# Fitting an antibody to an acidic surface

How does an antibody grip a surface crowded with carboxylates? These groups are well hydrated and costly to bury, and here they lie among aromatic and aliphatic side chains that make quite different demands. That is the problem posed by this site on a DUF3846 domain-containing protein from Brevibacterium.

The target sequence is: MNHTALRIDTDGTHRAVTIGSDDCLPRELGCDYIDCVVFTLTATAESIDVWVDDEGAFNQEANVLGTIALKEVCGTSATEYFAYQHVLYGPLLITGSGEELSSISEAAARAIASKLETYLNANL

The starting antibody Fv is: VH: EVQLQQSGAELVRAGSSVKMSCKASGYTFTSYDMNWVKQRPGQGLEWIGYINSFISQAKYNEKFKGKTTLTVDKSSSTAYMQLRSLTSEDSAVYFCARGPRFTPGKIFDYWGQGTTLTVSS VL: DIQMTQTTSSLSASLGDRVTISCRASQDINNFLNWYQQKPDGTVSLLIYYASNLQSGVPSRFSGSGSGTDYSLTISNLEQEDIATYFCQQGYRSPYTFGGGTKLEIK

Predicted starting complex, target first:
């Protein structure tokens, strides 16, 4: 079963990627071990899984734009998490949330991508 | 209520293998990692490794890589640890401990009761 | 590997006392420091995570503080049920390591 994920690189570029099974997640992220953070979108109350390199803080660049986009789209759930962990590191891979691998919804992917594009295009 | 129920005490001969279990209940098993921790008498705690129950991926403390194998059975919400080539240094209490993924850093928020392993020569 | 040091291996105190247990990391662990209680029957529970956050269900007489390499667990108004061994643990970098423990006894 193929699933759609949103990938966000540390330079702010993003794209949809296809994940065939849950053991593809480490390969797509390019790391040996992965971790997951769960956020809830403010607008829809939908939950998303954000997959990262488990050791990214030690060997990857900060994903500043991805962090900002998640804080904006997910509101309280992201704000609480980022009070302890200031930024995510390395590429981010975002899927739906549940007991099994699921696709990110088109609405969630668009909301996050729109925020990224706003920040990429900003003169700030 | 979160509960981690570990299998009973083991008395085994040196050179053999043992497999112990940790059955989880009260939460979504695939949403949390399962950690394993060793405690020898008069010594502190040593982290052995964890298994990501969603993708069945194990990460080991390098000290334990050749000694241990971590597995899960998602359908029964049970984690397993196998120890091989047992010696007296393996005599210890072994804990399973749940690791949340939605928090920064590694935290062991709920612990099993421990399984005592005694290795005889 | 990051070494976690609890220099006090045992500590005696009276009921009602304020007790402080220290933990030192061999390098900066960015507040990813947790505290655990092991009761005499062997049961282990989380008390404090991220240096200072109280786990749900833990009495407010427990508190954590510190940053960088130096961390402390404080128990105010010591109670009989607080007889236990206390371990710090860093969750910053694999392998995730524990301090040697501090055994708390009542005089």

Every structure and every change in binding below comes from a computer model assessing predicted interfaces, and none is measured. Antibody residues carry H: or L: for the heavy or light chain, while target residues have no prefix. Numbering runs sequentially along each chain. Each candidate makes one substitution in the current lead, which at first is the starting Fv.

## The light-chain loops

L:Ser94, in CDR-L3, only grazes Glu55. What happens when L:p.Ser94Arg offers that carboxylate a positive charge? Predicted binding is reduced, and the model cannot place the candidate with confidence. Arginine may be too bulky here, so a nearby acid is no guarantee of a useful ion pair.

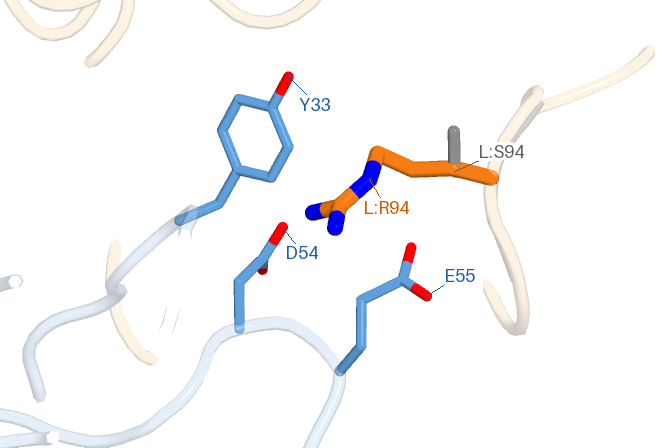
L:p.Ser94Arg is overlaid on the lead's pose near Tyr33, Asp54 and Glu55, with the old side chain gray, the new one orange and target residues blue. The close-ups each come from a single predicted structure, whose polar contacts are dashed; a bond that most other predictions lack is treated as absent in the text.

In CDR-L2, L:Tyr50 rests against the helical residue Tyr84. How does L:p.Tyr50Phe fare, keeping the ring without its hydroxyl? The predicted effect is negative, and no reliable complex emerges. Packing alone does not explain this, since phenylalanine could pack too. The hydroxyl may have a polar role.

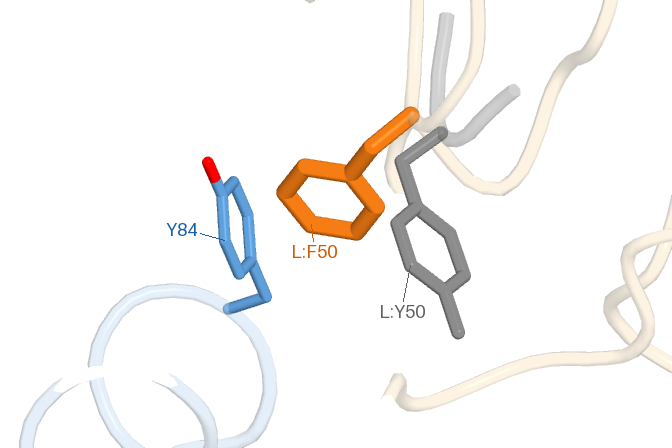
L:p.Tyr50Phe is shown beside Tyr84.

## CDR-H2 and CDR-H1

H:Lys59, in CDR-H2, lies against Tyr33 and forms salt bridges with Asp54 and Glu55. What if H:p.Lys59Tyr puts a ring there? The substitution is predicted to be harmful, leaving the binding geometry uncertain. Lysine offers a hydrocarbon stem to the aromatic neighbor and a charged tip to the acids, and tyrosine probably replaces only the stem.

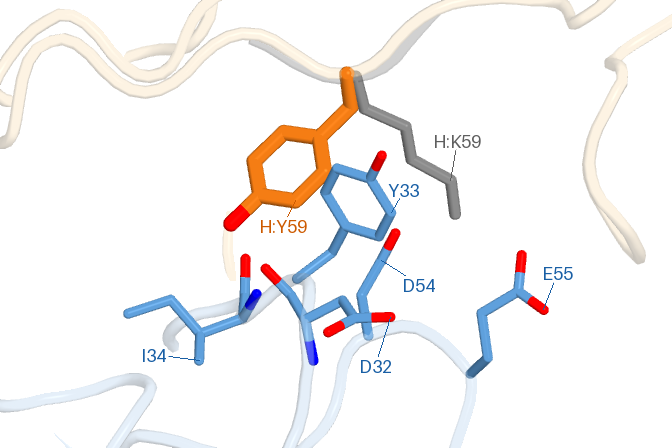
H:p.Lys59Tyr is superimposed on the lead's pose near Tyr33, Asp54 and Glu55.

Nearby, H:Gln57 hydrogen-bonds to the backbone of Asp32 and packs against Tyr33. Can histidine do the same work in H:p.Gln57His? Predicted binding is reduced, with no trustworthy pose to inspect. Histidine can form hydrogen bonds, but its rigid ring may not present a donor where the flexible glutamine does.

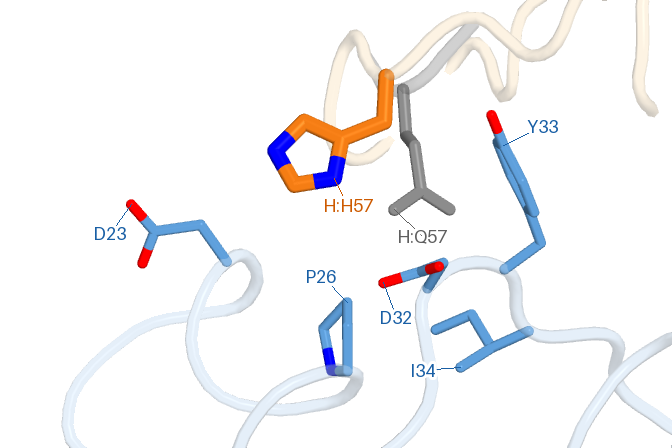
H:p.Gln57His is laid onto the lead's pose beside Asp32, Tyr33 and Ile34.

What about H:p.Gln57Asn, which keeps the amide facing Asp32 and Tyr33 but shortens the side chain by one carbon? Here too the predicted effect is negative and the placement doubtful. Together, these candidates suggest that the position needs a polar group delivered at the proper distance and angle.

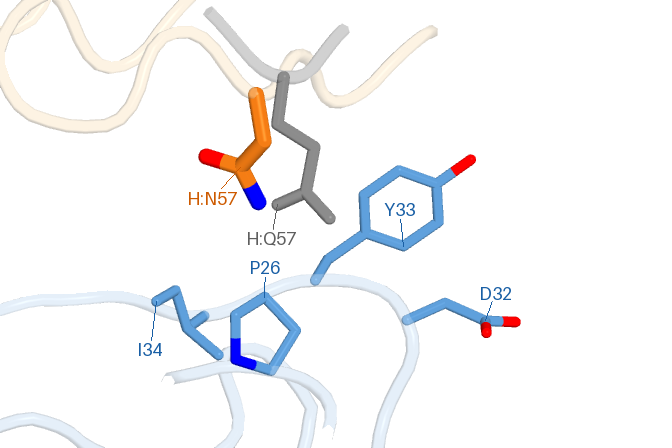
H:p.Gln57Asn is shown with Pro26, Asp32, Tyr33 and Ile34.

In CDR-H1, H:Thr30 makes a hydrogen bond to the backbone of Glu99. How does another beta-branched residue serve, in H:p.Thr30Ile? It is predicted to be harmful, and the model settles on no convincing arrangement. Isoleucine has no hydroxyl, so it probably leaves the target's backbone without a partner.

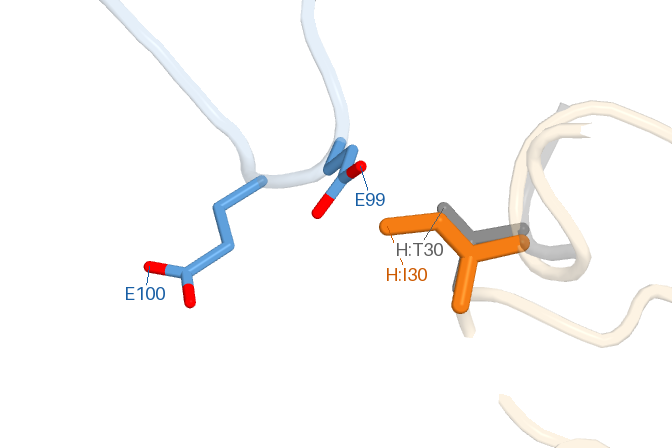
H:p.Thr30Ile is overlaid on the lead's pose next to Glu99 and Glu100.

## Around Asp54 and Phe58

L:Tyr96, in CDR-L3, makes only glancing contact with Asp54. What follows from the smaller, nonpolar side chain of L:p.Tyr96Leu? Predicted binding is reduced, and the docking is unreliable. So light a contact hardly explains the result, though the ring might support the neighboring loops.

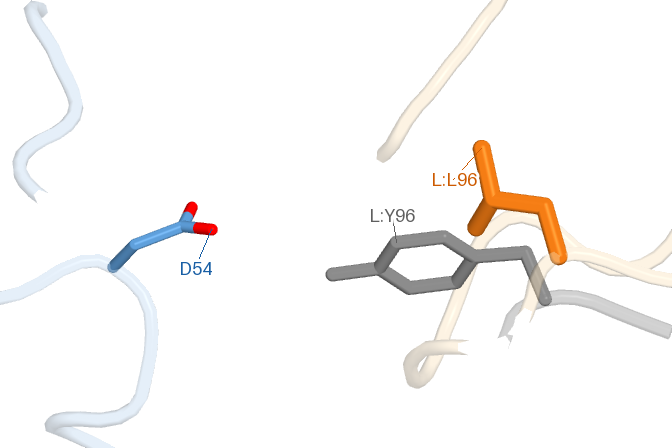
L:p.Tyr96Leu is shown near Asp54.

From CDR-H3, H:Lys106 forms salt bridges with Asp35 and Asp54. What does reversing its charge with H:p.Lys106Asp do? The predicted effect is negative, with no dependable model of the complex. A short carboxylate between these acids would be expected to turn attraction into repulsion.

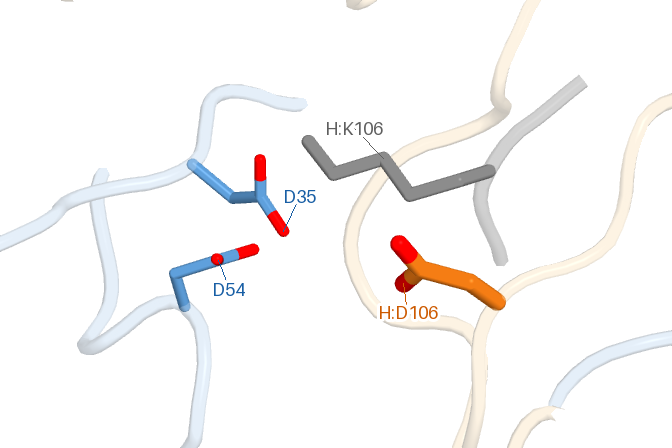
H:p.Lys106Asp is shown with Asp35 and Asp54.

L:Arg93, in CDR-L3, leans on Phe58. How does an aromatic partner compare, in L:p.Arg93Tyr? This substitution is predicted to be harmful, and the pose is uncertain. Arginine's flat, charged end can lie against a ring while also suiting an acidic neighborhood, which tyrosine may not match. The starting Fv remains the current lead.

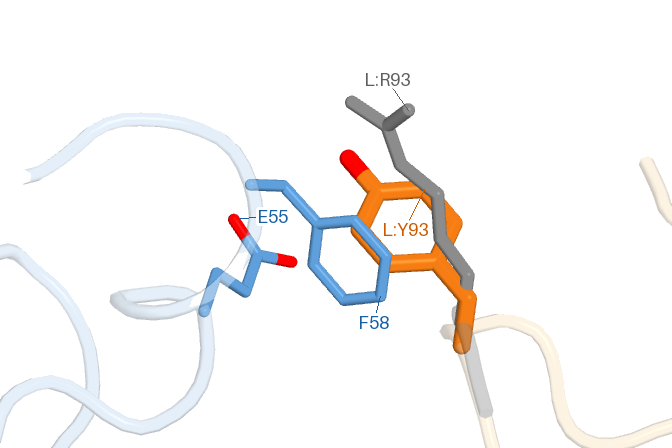
L:p.Arg93Tyr is shown beside Glu55 and Phe58.

## The strand around Asp35

H:Phe102, in CDR-H3, just brushes Val38 and Tyr81. What does adding a hydroxyl through H:p.Phe102Tyr bring? Predicted binding is greatly improved, and this candidate becomes the current lead. The tyrosine packs against Val37, Val38 and Tyr81. No new hydrogen bond is evident, so the likely benefit is a ring seated more snugly between strand and helix.

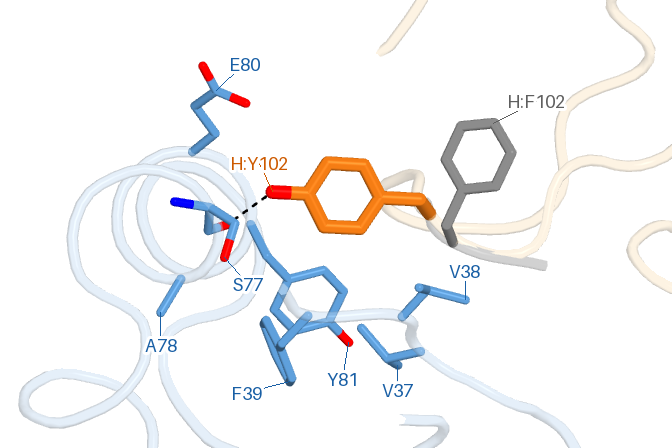
H:p.Phe102Tyr is shown among target residues including Val37, Val38 and Tyr81.

H:Asp33, in CDR-H1, sits close to Asp35, which bears the same charge. What happens when H:p.Asp33Asn turns the acid into an amide? The substitution is predicted to be helpful and joins H:Tyr102 in the current lead. The asparagine makes only marginal contact with Asp35, so the gain probably comes from removing repulsion while preserving shape.

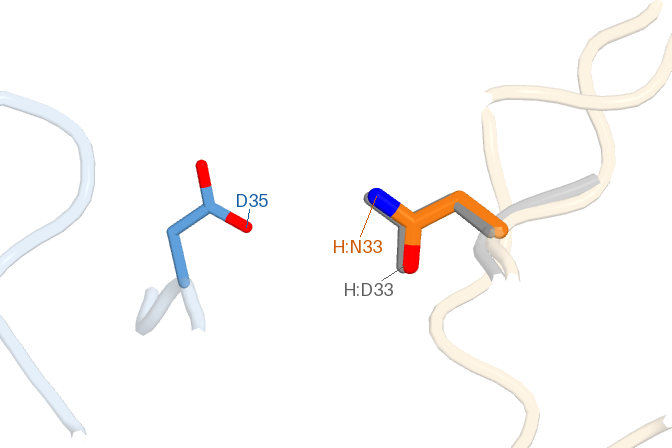
H:p.Asp33Asn is shown opposite Asp35.

## From Tyr33 to Tyr84

In this lead, H:Gln57 still bonds to the Asp32 backbone and lies against Tyr33. How does H:p.Gln57Asn behave in the new setting? The predicted effect is strongly negative. This time there is a pose to read, and the asparagine scarcely reaches either residue. Losing both the hydrogen bond and the packing supports the idea that reach matters.

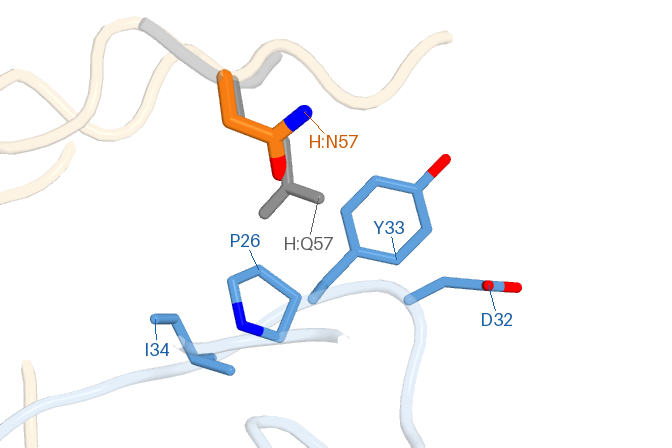
H:p.Gln57Asn is shown with Asp32, Tyr33 and their neighbors Pro26 and Ile34.

H:Arg101, in CDR-H3, packs against Cys36. What comes of exchanging it for a ring with H:p.Arg101Tyr? Predicted binding is sharply reduced. Yet the tyrosine still packs on Cys36, and contacts are gained elsewhere: H:Thr30 against Glu99, H:Tyr102 against Tyr81, and a hydrogen bond from the H:Tyr102 backbone to Asp35. These contacts do not explain the decline, which may reflect losing a positive charge over an acidic surface.

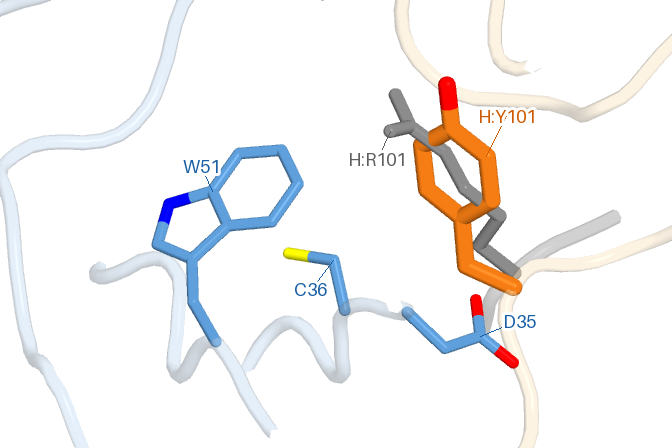
H:p.Arg101Tyr is shown with Asp35, Cys36 and Trp51.

L:Phe32, in CDR-L1, skims Tyr84 and Gln85. How does an aliphatic side chain do, in L:p.Phe32Ile? It is predicted to be harmful. Isoleucine keeps no consistent contact with the target, and L:Tyr50 loses a hydrogen bond that it makes to the Tyr84 backbone in the current lead. The phenylalanine may therefore help to position its neighbor.

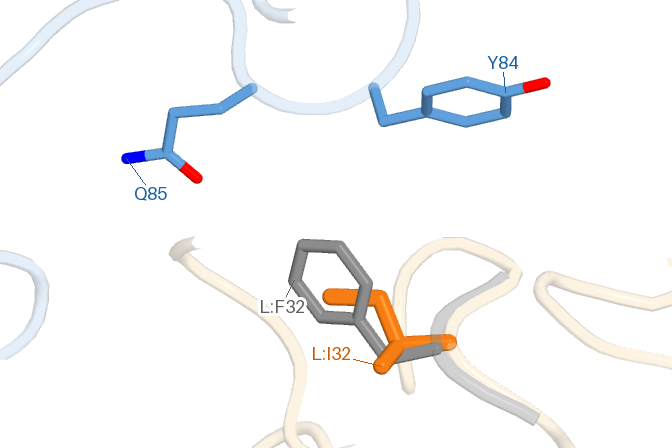
L:p.Phe32Ile is shown near Tyr84 and Gln85.

## Trp51 and its surroundings

H:Phe54, in CDR-H2, nestles among Asp22, Trp51, Glu99, Glu100 and Leu101. With acids all around, what does the polar amide of H:p.Phe54Asn offer? The predicted effect is heavily negative, and the model loses confidence in the complex. Despite its charged rim, this pocket seems to need a large nonpolar group against Trp51 and Leu101.

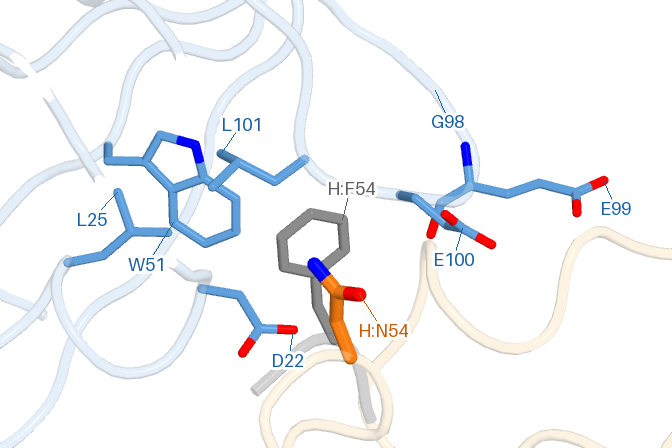
H:p.Phe54Asn is laid onto the lead's pose among Asp22, Trp51, Glu99, Glu100 and Leu101.

H:Gly99, in CDR-H3, has no side chain and no lasting contact with the target. What happens when H:p.Gly99Arg places a long, charged residue there? Predicted binding is improved, and the substitution is kept. The arginine forms a salt bridge with Asp35, apparently using free space to reach the acid that H:Lys106 also engages.

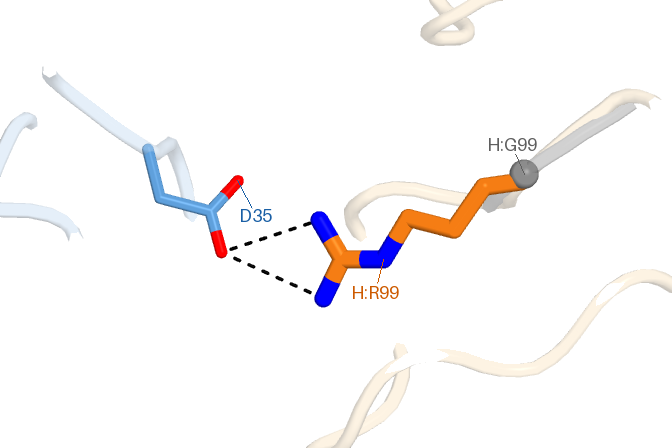
H:p.Gly99Arg is shown with Asp35.

## The interface as a whole

The best design combines H:p.Phe102Tyr, H:p.Asp33Asn and H:p.Gly99Arg. Its predicted binding is greatly improved over the start, and its interface is modelled with confidence.

Its sequence is: VH: EVQLQQSGAELVRAGSSVKMSCKASGYTFTSYNMNWVKQRPGQGLEWIGYINSFISQAKYNEKFKGKTTLTVDKSSSTAYMQLRSLTSEDSAVYFCARRPRYTPGKIFDYWGQGTTLTVSS VL: DIQMTQTTSSLSASLGDRVTISCRASQDINNFLNWYQQKPDGTVSLLIYYASNLQSGVPSRFSGSGSGTDYSLTISNLEQEDIATYFCQQGYRSPYTFGGGTKLEIK

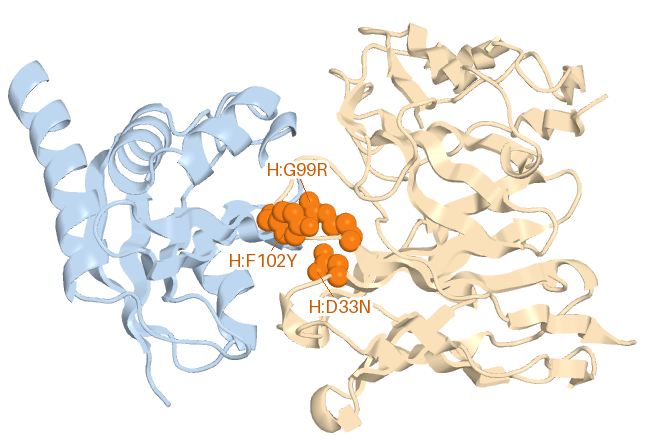
The final complex is shown with the target pale blue, the antibody pale orange and the side chains that differ from the start as orange spheres.

So what does this target want? The predictions favor positive charge placed where it can reach the acids: H:Arg99 at Asp35, H:Lys106 at Asp35 and Asp54, and H:Lys59 at Asp54 and Glu55. In the final model H:Arg101 also pairs with Asp49, which may help explain its value. Facing Asp35, the neutral H:Asn33 is preferred to an acid.

They also favor rings at particular spots: H:Phe54 in the Trp51 pocket, and L:Tyr50, with L:Phe32 nearby, at Tyr84. Tyrosine is preferred at L:96 and H:102, although neither is among the main contacts of the final model, so the reasons remain tentative. L:Arg93 suits Phe58, and the target's exposed backbone is best met by the hydroxyl of H:Thr30 and the full-length amide of H:Gln57. The untested H:Thr28, H:Tyr50, H:Ile55, H:Lys74, H:Pro104, L:Asn53 and L:Tyr92 complete the modelled interface.

The predictions argue against acids near Asp35 and Asp54, against trading the basic contact residues for tyrosine, and against shortening or removing the groups that bond to the backbone. Nor do they reward positive charge everywhere, as arginine at L:94 shows: it appears to help only where it has room to meet its partner.